# Side-chain recognition on the surface of SixA

The binder in this study covers a surface of the phosphohistidine phosphatase SixA from Bacteroidota where helices bearing aliphatic and aromatic side chains meet polar, charged loops. The binder, an 84-residue miniprotein, faces it mainly with its second and third helices. All structures and binding effects described here are a model's predictions, plausible but unmeasured.

Target sequence: MAKTLYLMRHAQSVEKQAGQSDLDRELTPVGEKETFRMGAYLHREKINPDVIYTSSAVRAHATAKLLSDVIKFDVERIIPDEELAQASVRTFLEFITQLDDAYTSVMCIGHNPVISYVAEYLTGAEIGTLPTAGLVAMKLRVDSWQKADKACADVIFTISPAAIEGEQE

Starting binder: MTEAERLVEEYVEEREEEFREIVKDVIKNNPGADRVIIRSLAYDELLFEFAEDYDFDYTDELEDALFNAFRRFIKRLLDELLDQ

Folding the sequences together gives this model.
Amino acid sequence: MAKTLYLMRHAQSVEKQAGQSDLDRELTPVGEKETFRMGAYLHREKINPDVIYTSSAVRAHATAKLLSDVIKFDVERIIPDEELAQASVRTFLEFITQLDDAYTSVMCIGHNPVISYVAEYLTGAEIGTLPTAGLVAMKLRVDSWQKADKACADVIFTISPAAIEGEQE
Amino acid sequence: MTEAERLVEEYVEEREEEFREIVKDVIKNNPGADRVIIRSLAYDELLFEFAEDYDFDYTDELEDALFNAFRRFIKRLLDELLDQ
Repeated sequence: MAKTLYLMRHAQSVEKQAGQSDLDRELTPVGEKETFRMGAYLHREKINPDVIYTSSAVRAHATAKLLSDVIKFDVERIIPDEELAQASVRTFLEFITQLDDAYTSVMCIGHNPVISYVAEYLTGAEIGTLPTAGLVAMKLRVDSWQKADKACADVIFTISPAAIEGEQE
Repeated sequence: MTEAERLVEEYVEEREEEFREIVKDVIKNNPGADRVIIRSLAYDELLFEFAEDYDFDYTDELEDALFNAFRRFIKRLLDELLDQ
């Protein structure tokens, strides 16, 4: 069965406060708006993944939760993962290869630069720098997550809060 | 270009020779690695150098500026070193 992968960067976050861990940085009001716009877009396009994996960083998990409200996604299917918070490109790719083949569509919410480089590795395309809340959708040409490797996927689309705003103007 | 992007681009230009050697070392230390893997590892090394030179507060804008500038430099250099 064809596999679809959505890679998304967390939305805009506050500056680190004195004495605060980077992992505890929260979304800004702008980041909340970014997430709403992305969710509205995904809902309109009828995109609803089987599961959402997210970095355990507060800003990534919050992005997933807000997004799920907008797309009517069951929050119990959001899976925070500490490895995604600290992943290298290699460990992120290993994570993808270990996804359950019962899932035909998976969304991962993570951090730059890793999320952007993983998108480039899997598609072979020049994706560039994903902006906050930016998303790349890709379709794998292989029939199992275990077979995911270099240039194994075609980009379906890329989208960002700014691109959505430009279309509505 | 944002002010942050302009400043990071200037930083890369000022350190170009040093950064070339760092990227060459990443290639040497990771034989057979895919170019995207090398770009990611090189980025980490350049970010480390930036963090040693500057005491800064992380923002998404600065992260983007760093990623944009370092990514362009690393890609250009890899094209020069590996596509000959």

Each design is compared with the baseline, the best design up to that point. All changes are in the binder.

## Y43->H

Y43, on binder helix 2, rests against target P113. Replacing it with histidine is predicted to be advantageous. H43 keeps that contact and adds packing and a hydrogen bond with target Y117, while binder L47 also reaches P113. The smaller ring probably fits more closely while placing a polar nitrogen near the tyrosine. This design becomes the baseline.

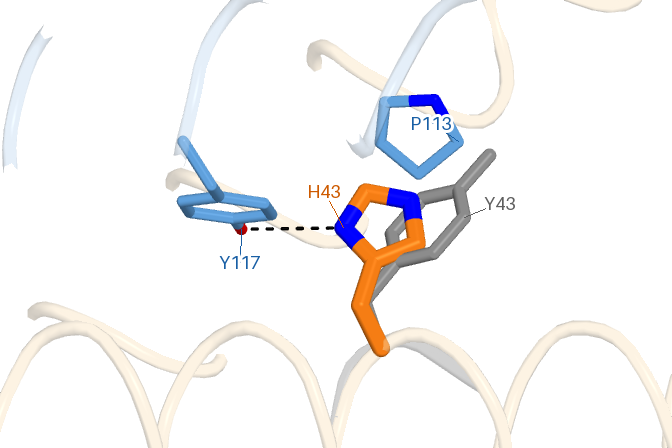
Y43->H beside target P113 and Y117, with the old side chain gray, the new one orange and target residues blue. These views use one predicted model apiece and draw its polar contacts as dashes; the text counts only contacts that most of the models share.

## D34->A

D34, in a binder loop, lies against target Y121 and K150 and forms a salt bridge with the lysine. With alanine here, the design comes out far behind in the prediction. The model finds no reliable placement for the binder, suggesting that the carboxylate helps anchor it.

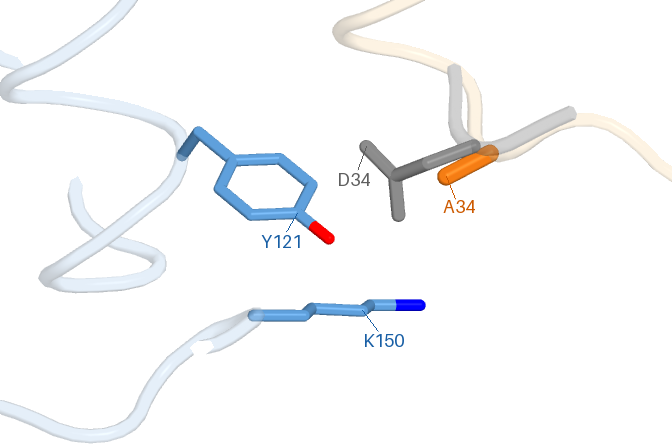
D34->A, overlaid on the earlier pose, with target Y121 and K150.

## F67->R

F67, on binder helix 3, sits among target N112, P113, S116, Y117 and T129. Arginine is strongly disfavored by the calculation. It retains N112 and P113 and hydrogen-bonds to the N112 backbone, but brings its positive charge near target R9, which loses its salt bridge with binder E63. Repulsion and reduced packing probably outweigh the new bond.

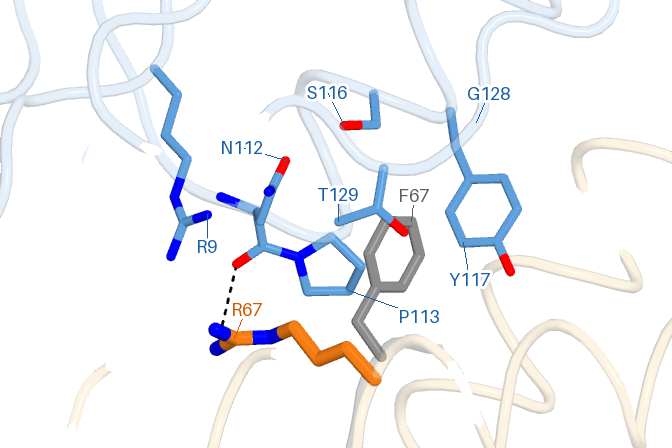
F67->R among target R9, N112, P113, S116, Y117, G128 and T129.

## K28->R

K28, on binder helix 1, has no persistent contact with the target. Arginine is predicted to be tolerated, with no clear gain. It also stays clear of the target, and although binder D34 loses its packing against target K150, the baseline stands.

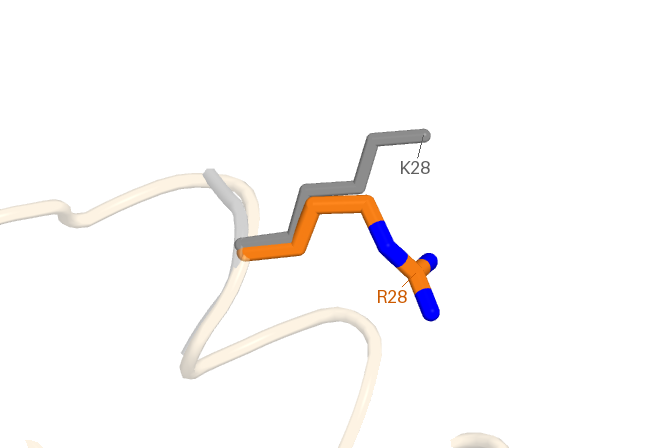
K28->R, with no target residue near enough to show.

## F48->A

F48 belongs to binder helix 2 but does not engage the target. The predicted effect of alanine is neutral. A48 makes no contact either, so the ring seems dispensable for recognition, whatever it may contribute to folding. The change is not kept.

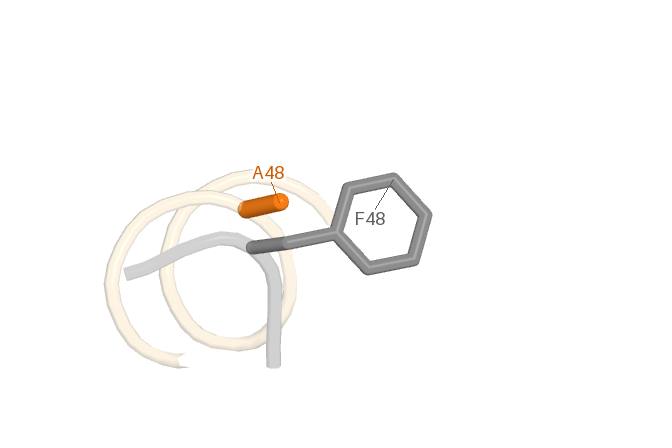
F48->A, with no target residue in range.

## I37->M

In the baseline, I37 on binder helix 2 lies against target R90 and Y121. Methionine is predicted to weaken binding. It touches target V89 and R90 but leaves Y121, and binder L47 loses target P113. A flexible, unbranched chain may fill this space less well than isoleucine.

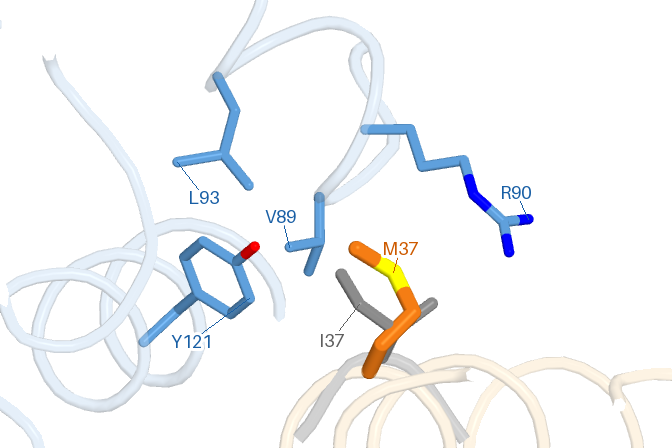
I37->M near target V89, R90, L93 and Y121.

## I37->F and H43->N

This design changes both I37, which touches target R90 and Y121, and H43, which meets target P113 and hydrogen-bonds to Y117. It comes out behind in the prediction. F37 extends its contacts to target V89 and L93, but N43 only grazes P113 and gives up Y117. Binder L47 loses P113, and binder E63 loses its salt bridge to target R25. Either change could be responsible, but broader contact at position 37 does not rescue the pair.

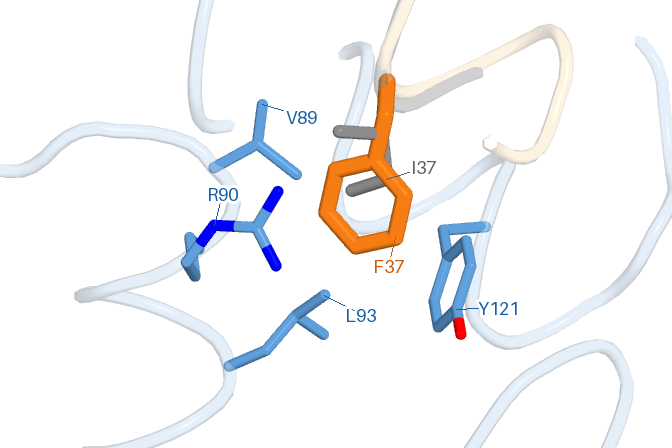
I37->F with target V89, R90, L93 and Y121.

## R39->L and H43->I

R39, on binder helix 2, lies along target Y117 and pairs with target E120, while H43 contacts P113 and bonds to Y117. Making both aliphatic is predicted to be highly damaging. L39 loses touch with the target, and I43 keeps only packing on Y117, which binder S40 no longer contacts. A new salt bridge between binder K75 and target E126 does not compensate. The lost polar bonds are a likely cause, though the two changes cannot be separated.

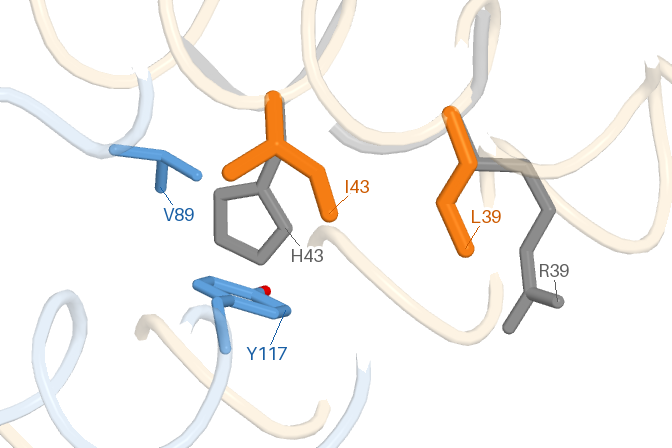
H43->I and R39->L with target V89 and Y117, the old binder overlaid on the new pose.

## S40->M

S40, on binder helix 2, nestles against target V89 and Y117. The predicted effect of methionine is negative. M40 additionally reaches target P113 and V114, but binder I37 loses target Y121 and binder L47 loses P113. The longer chain probably displaces its neighbors from the surface.

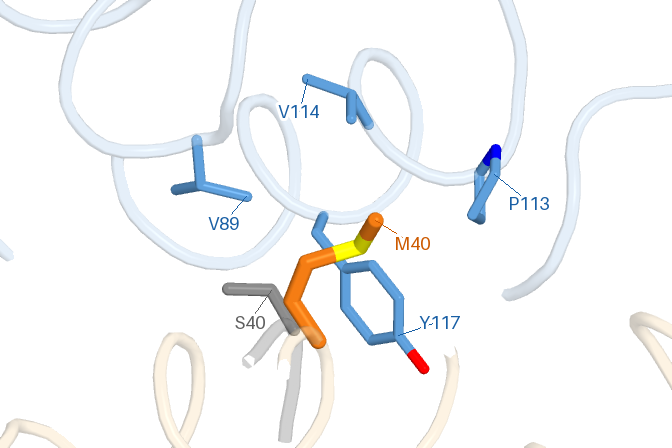
S40->M among target V89, P113, V114 and Y117.

## S40->V

The same serine, beside target V89 and Y117, now becomes valine. The calculation strongly disfavors it. V40 adds contacts with target E120 and Y121, but the binder shifts, and its D34 loses both Y121 and the salt bridge to K150. Together with methionine, this suggests that the site has little room for a larger hydrophobic group.

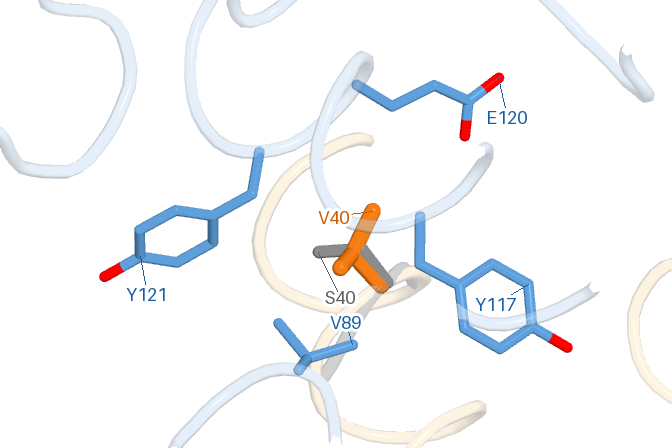
S40->V with target V89, Y117, E120 and Y121, the old binder overlaid on the new pose.

## D34->E

Glutamate lengthens D34, the partner of target Y121 and K150, by one methylene. This is predicted to weaken binding greatly. E34 merely brushes target G124, and in the shifted pose binder V36 and R39 both leave target Y117. Charge alone seems insufficient, and the reach of the carboxylate probably matters too.

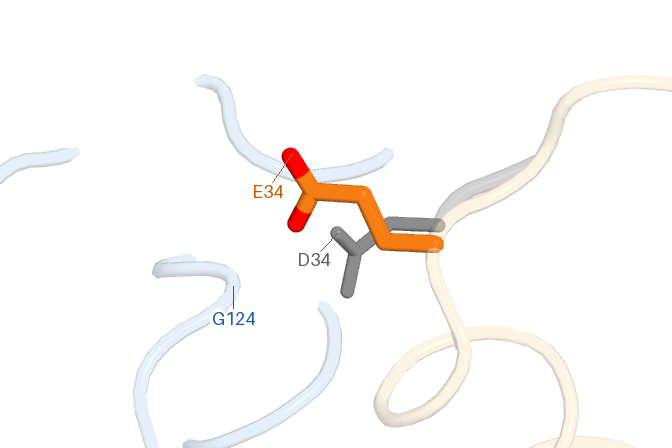
D34->E near target G124, the old binder overlaid on the new pose.

## D34->Q and L41->V

Here D34, which touches target Y121 and pairs with K150, becomes glutamine, and L41, which skims target R90 from binder helix 2, becomes valine. The design falls far behind in the prediction. Q34 still lies against Y121 and K150 but cannot form the salt bridge, and V41 makes no lasting contact. The missing charge is a plausible cause, consistent with the alanine design, though valine may contribute.

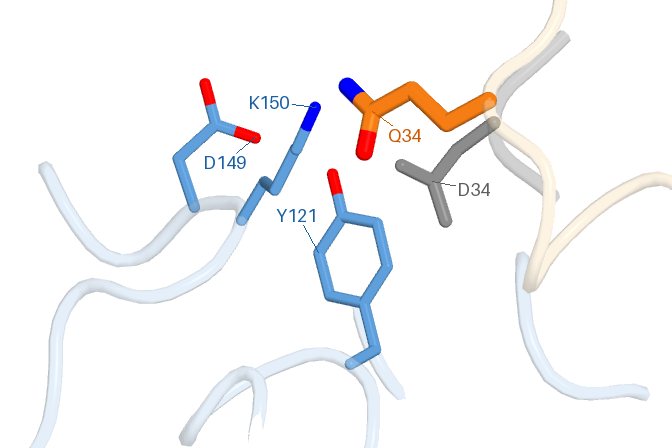
D34->Q beside target Y121, D149 and K150.

## I37->V

Valine removes one carbon from I37, which contacts target R90 and Y121. The change is predicted to be damaging. V37 keeps Y121 but no longer reaches R90, and binder E63 loses its salt bridge to target R25. With the methionine result, this suggests that both length and branching matter here.

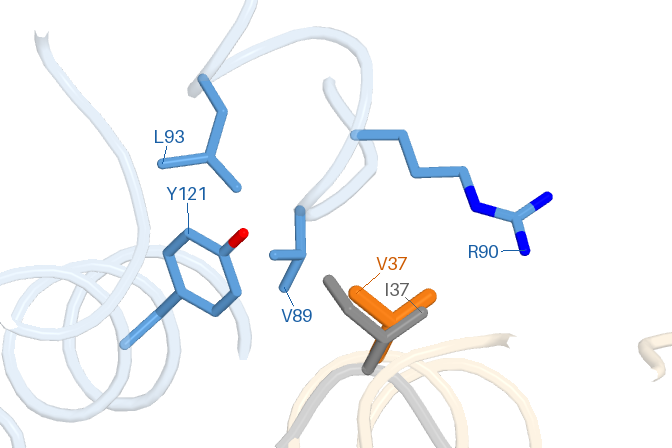
I37->V with target V89, R90, L93 and Y121.

## L41->I and R71->W

L41 lightly touches target R90, while R71, on binder helix 3, rests on target G128 and forms salt bridges with target E120 and E126. The pair of changes is predicted to strengthen binding. I41 remains marginal, whereas W71 spreads over target S116, Y117, E120, G128 and T129. Binder F67 gives up T129, and binder D60 loses target T132. Burying a broad ring may be worth more than exposed salt bridges, although the tryptophan is not tested alone. Both changes enter the baseline.

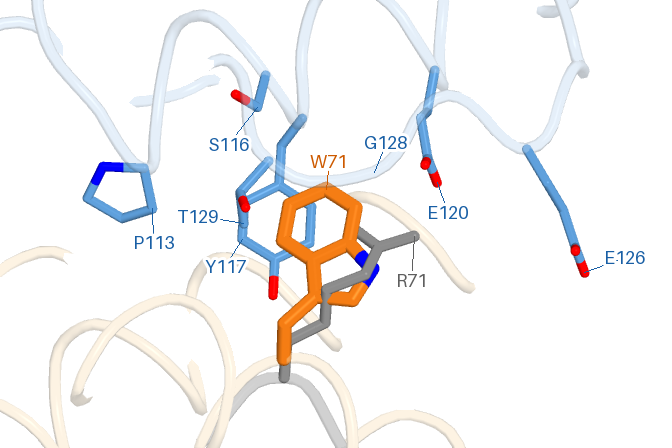
R71->W among target P113, S116, Y117, E120, E126, G128 and T129.

## N68->R

N68, on binder helix 3, hydrogen-bonds to target T129. With arginine, the design comes out about level in the prediction. R68 makes only glancing contact with T129, while binder D60 gains a hydrogen bond to target S13. The original bond appears replaceable, and the baseline keeps N68.

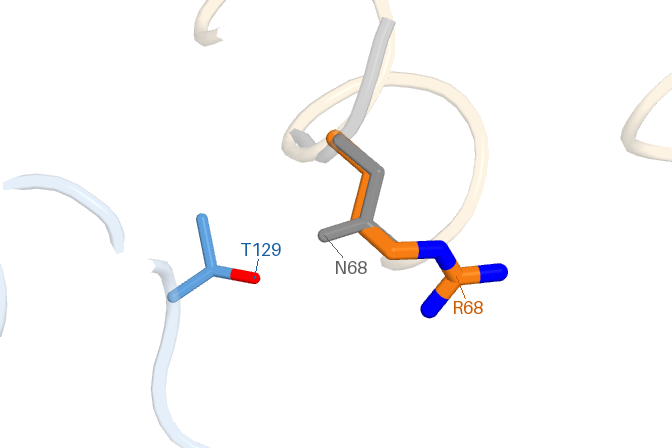
N68->R beside target T129.

## V36->T and W71->R

V36, on binder helix 2, lies against target Y117 and Y121, and W71 covers target S116, Y117, E120, G128 and T129. The predicted effect of changing both is negative. T36 keeps the tyrosine contacts. R71 regains its salt bridges to target E120 and E126, but binder R39 loses its own to E120, perhaps through competition. This fits a preference for tryptophan, though placing threonine's hydroxyl against the aromatic rings may also carry a cost.

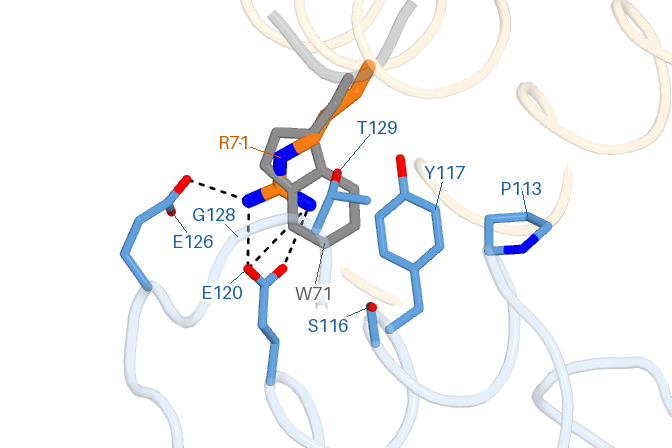
W71->R with target P113, S116, Y117, E120, E126, G128 and T129.

## The resulting design

The best design carries Y43->H, L41->I and R71->W. It comes out far ahead of the starting binder in the prediction, and its interface is modelled with confidence.

Final binder: MTEAERLVEEYVEEREEEFREIVKDVIKNNPGADRVIIRSIAHDELLFEFAEDYDFDYTDELEDALFNAFWRFIKRLLDELLDQ

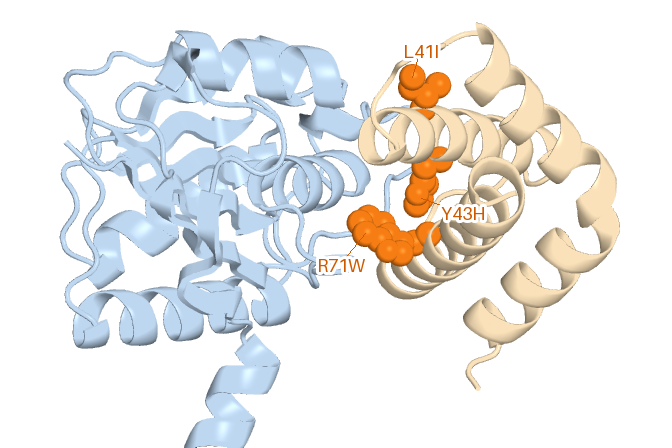
The final complex, with the target pale blue, the binder pale orange and side chains that differ from the start as orange spheres.

## What the predictions favor on this surface

The interface centers on target Y117 and its neighbors P113 and Y121. On binder helix 2, the predictions favor histidine at 43 to pack and hydrogen-bond with Y117, a small residue such as serine at 40, and isoleucine at 37 against target V89, R90 and Y121. Binder V36 and R39 complete this face, though each is changed only in combination. On helix 3, phenylalanine at 67 is favored beside target N112 and P113, and probably tryptophan at 71 over target S116 through T129.

Charge pairs flank this center. Binder position 34 calls for aspartate specifically, opposite target K150, while binder E63 and D64, never varied, pair with target R9. Binder positions 28, 48 and 68 tolerate the changes tried.

The calculations argue against positive charge near target R9, larger hydrophobic residues at binder position 40, methionine or valine at 37, and lengthening or neutralizing D34. They favor side chains that add contact while leaving the surrounding interactions largely in place.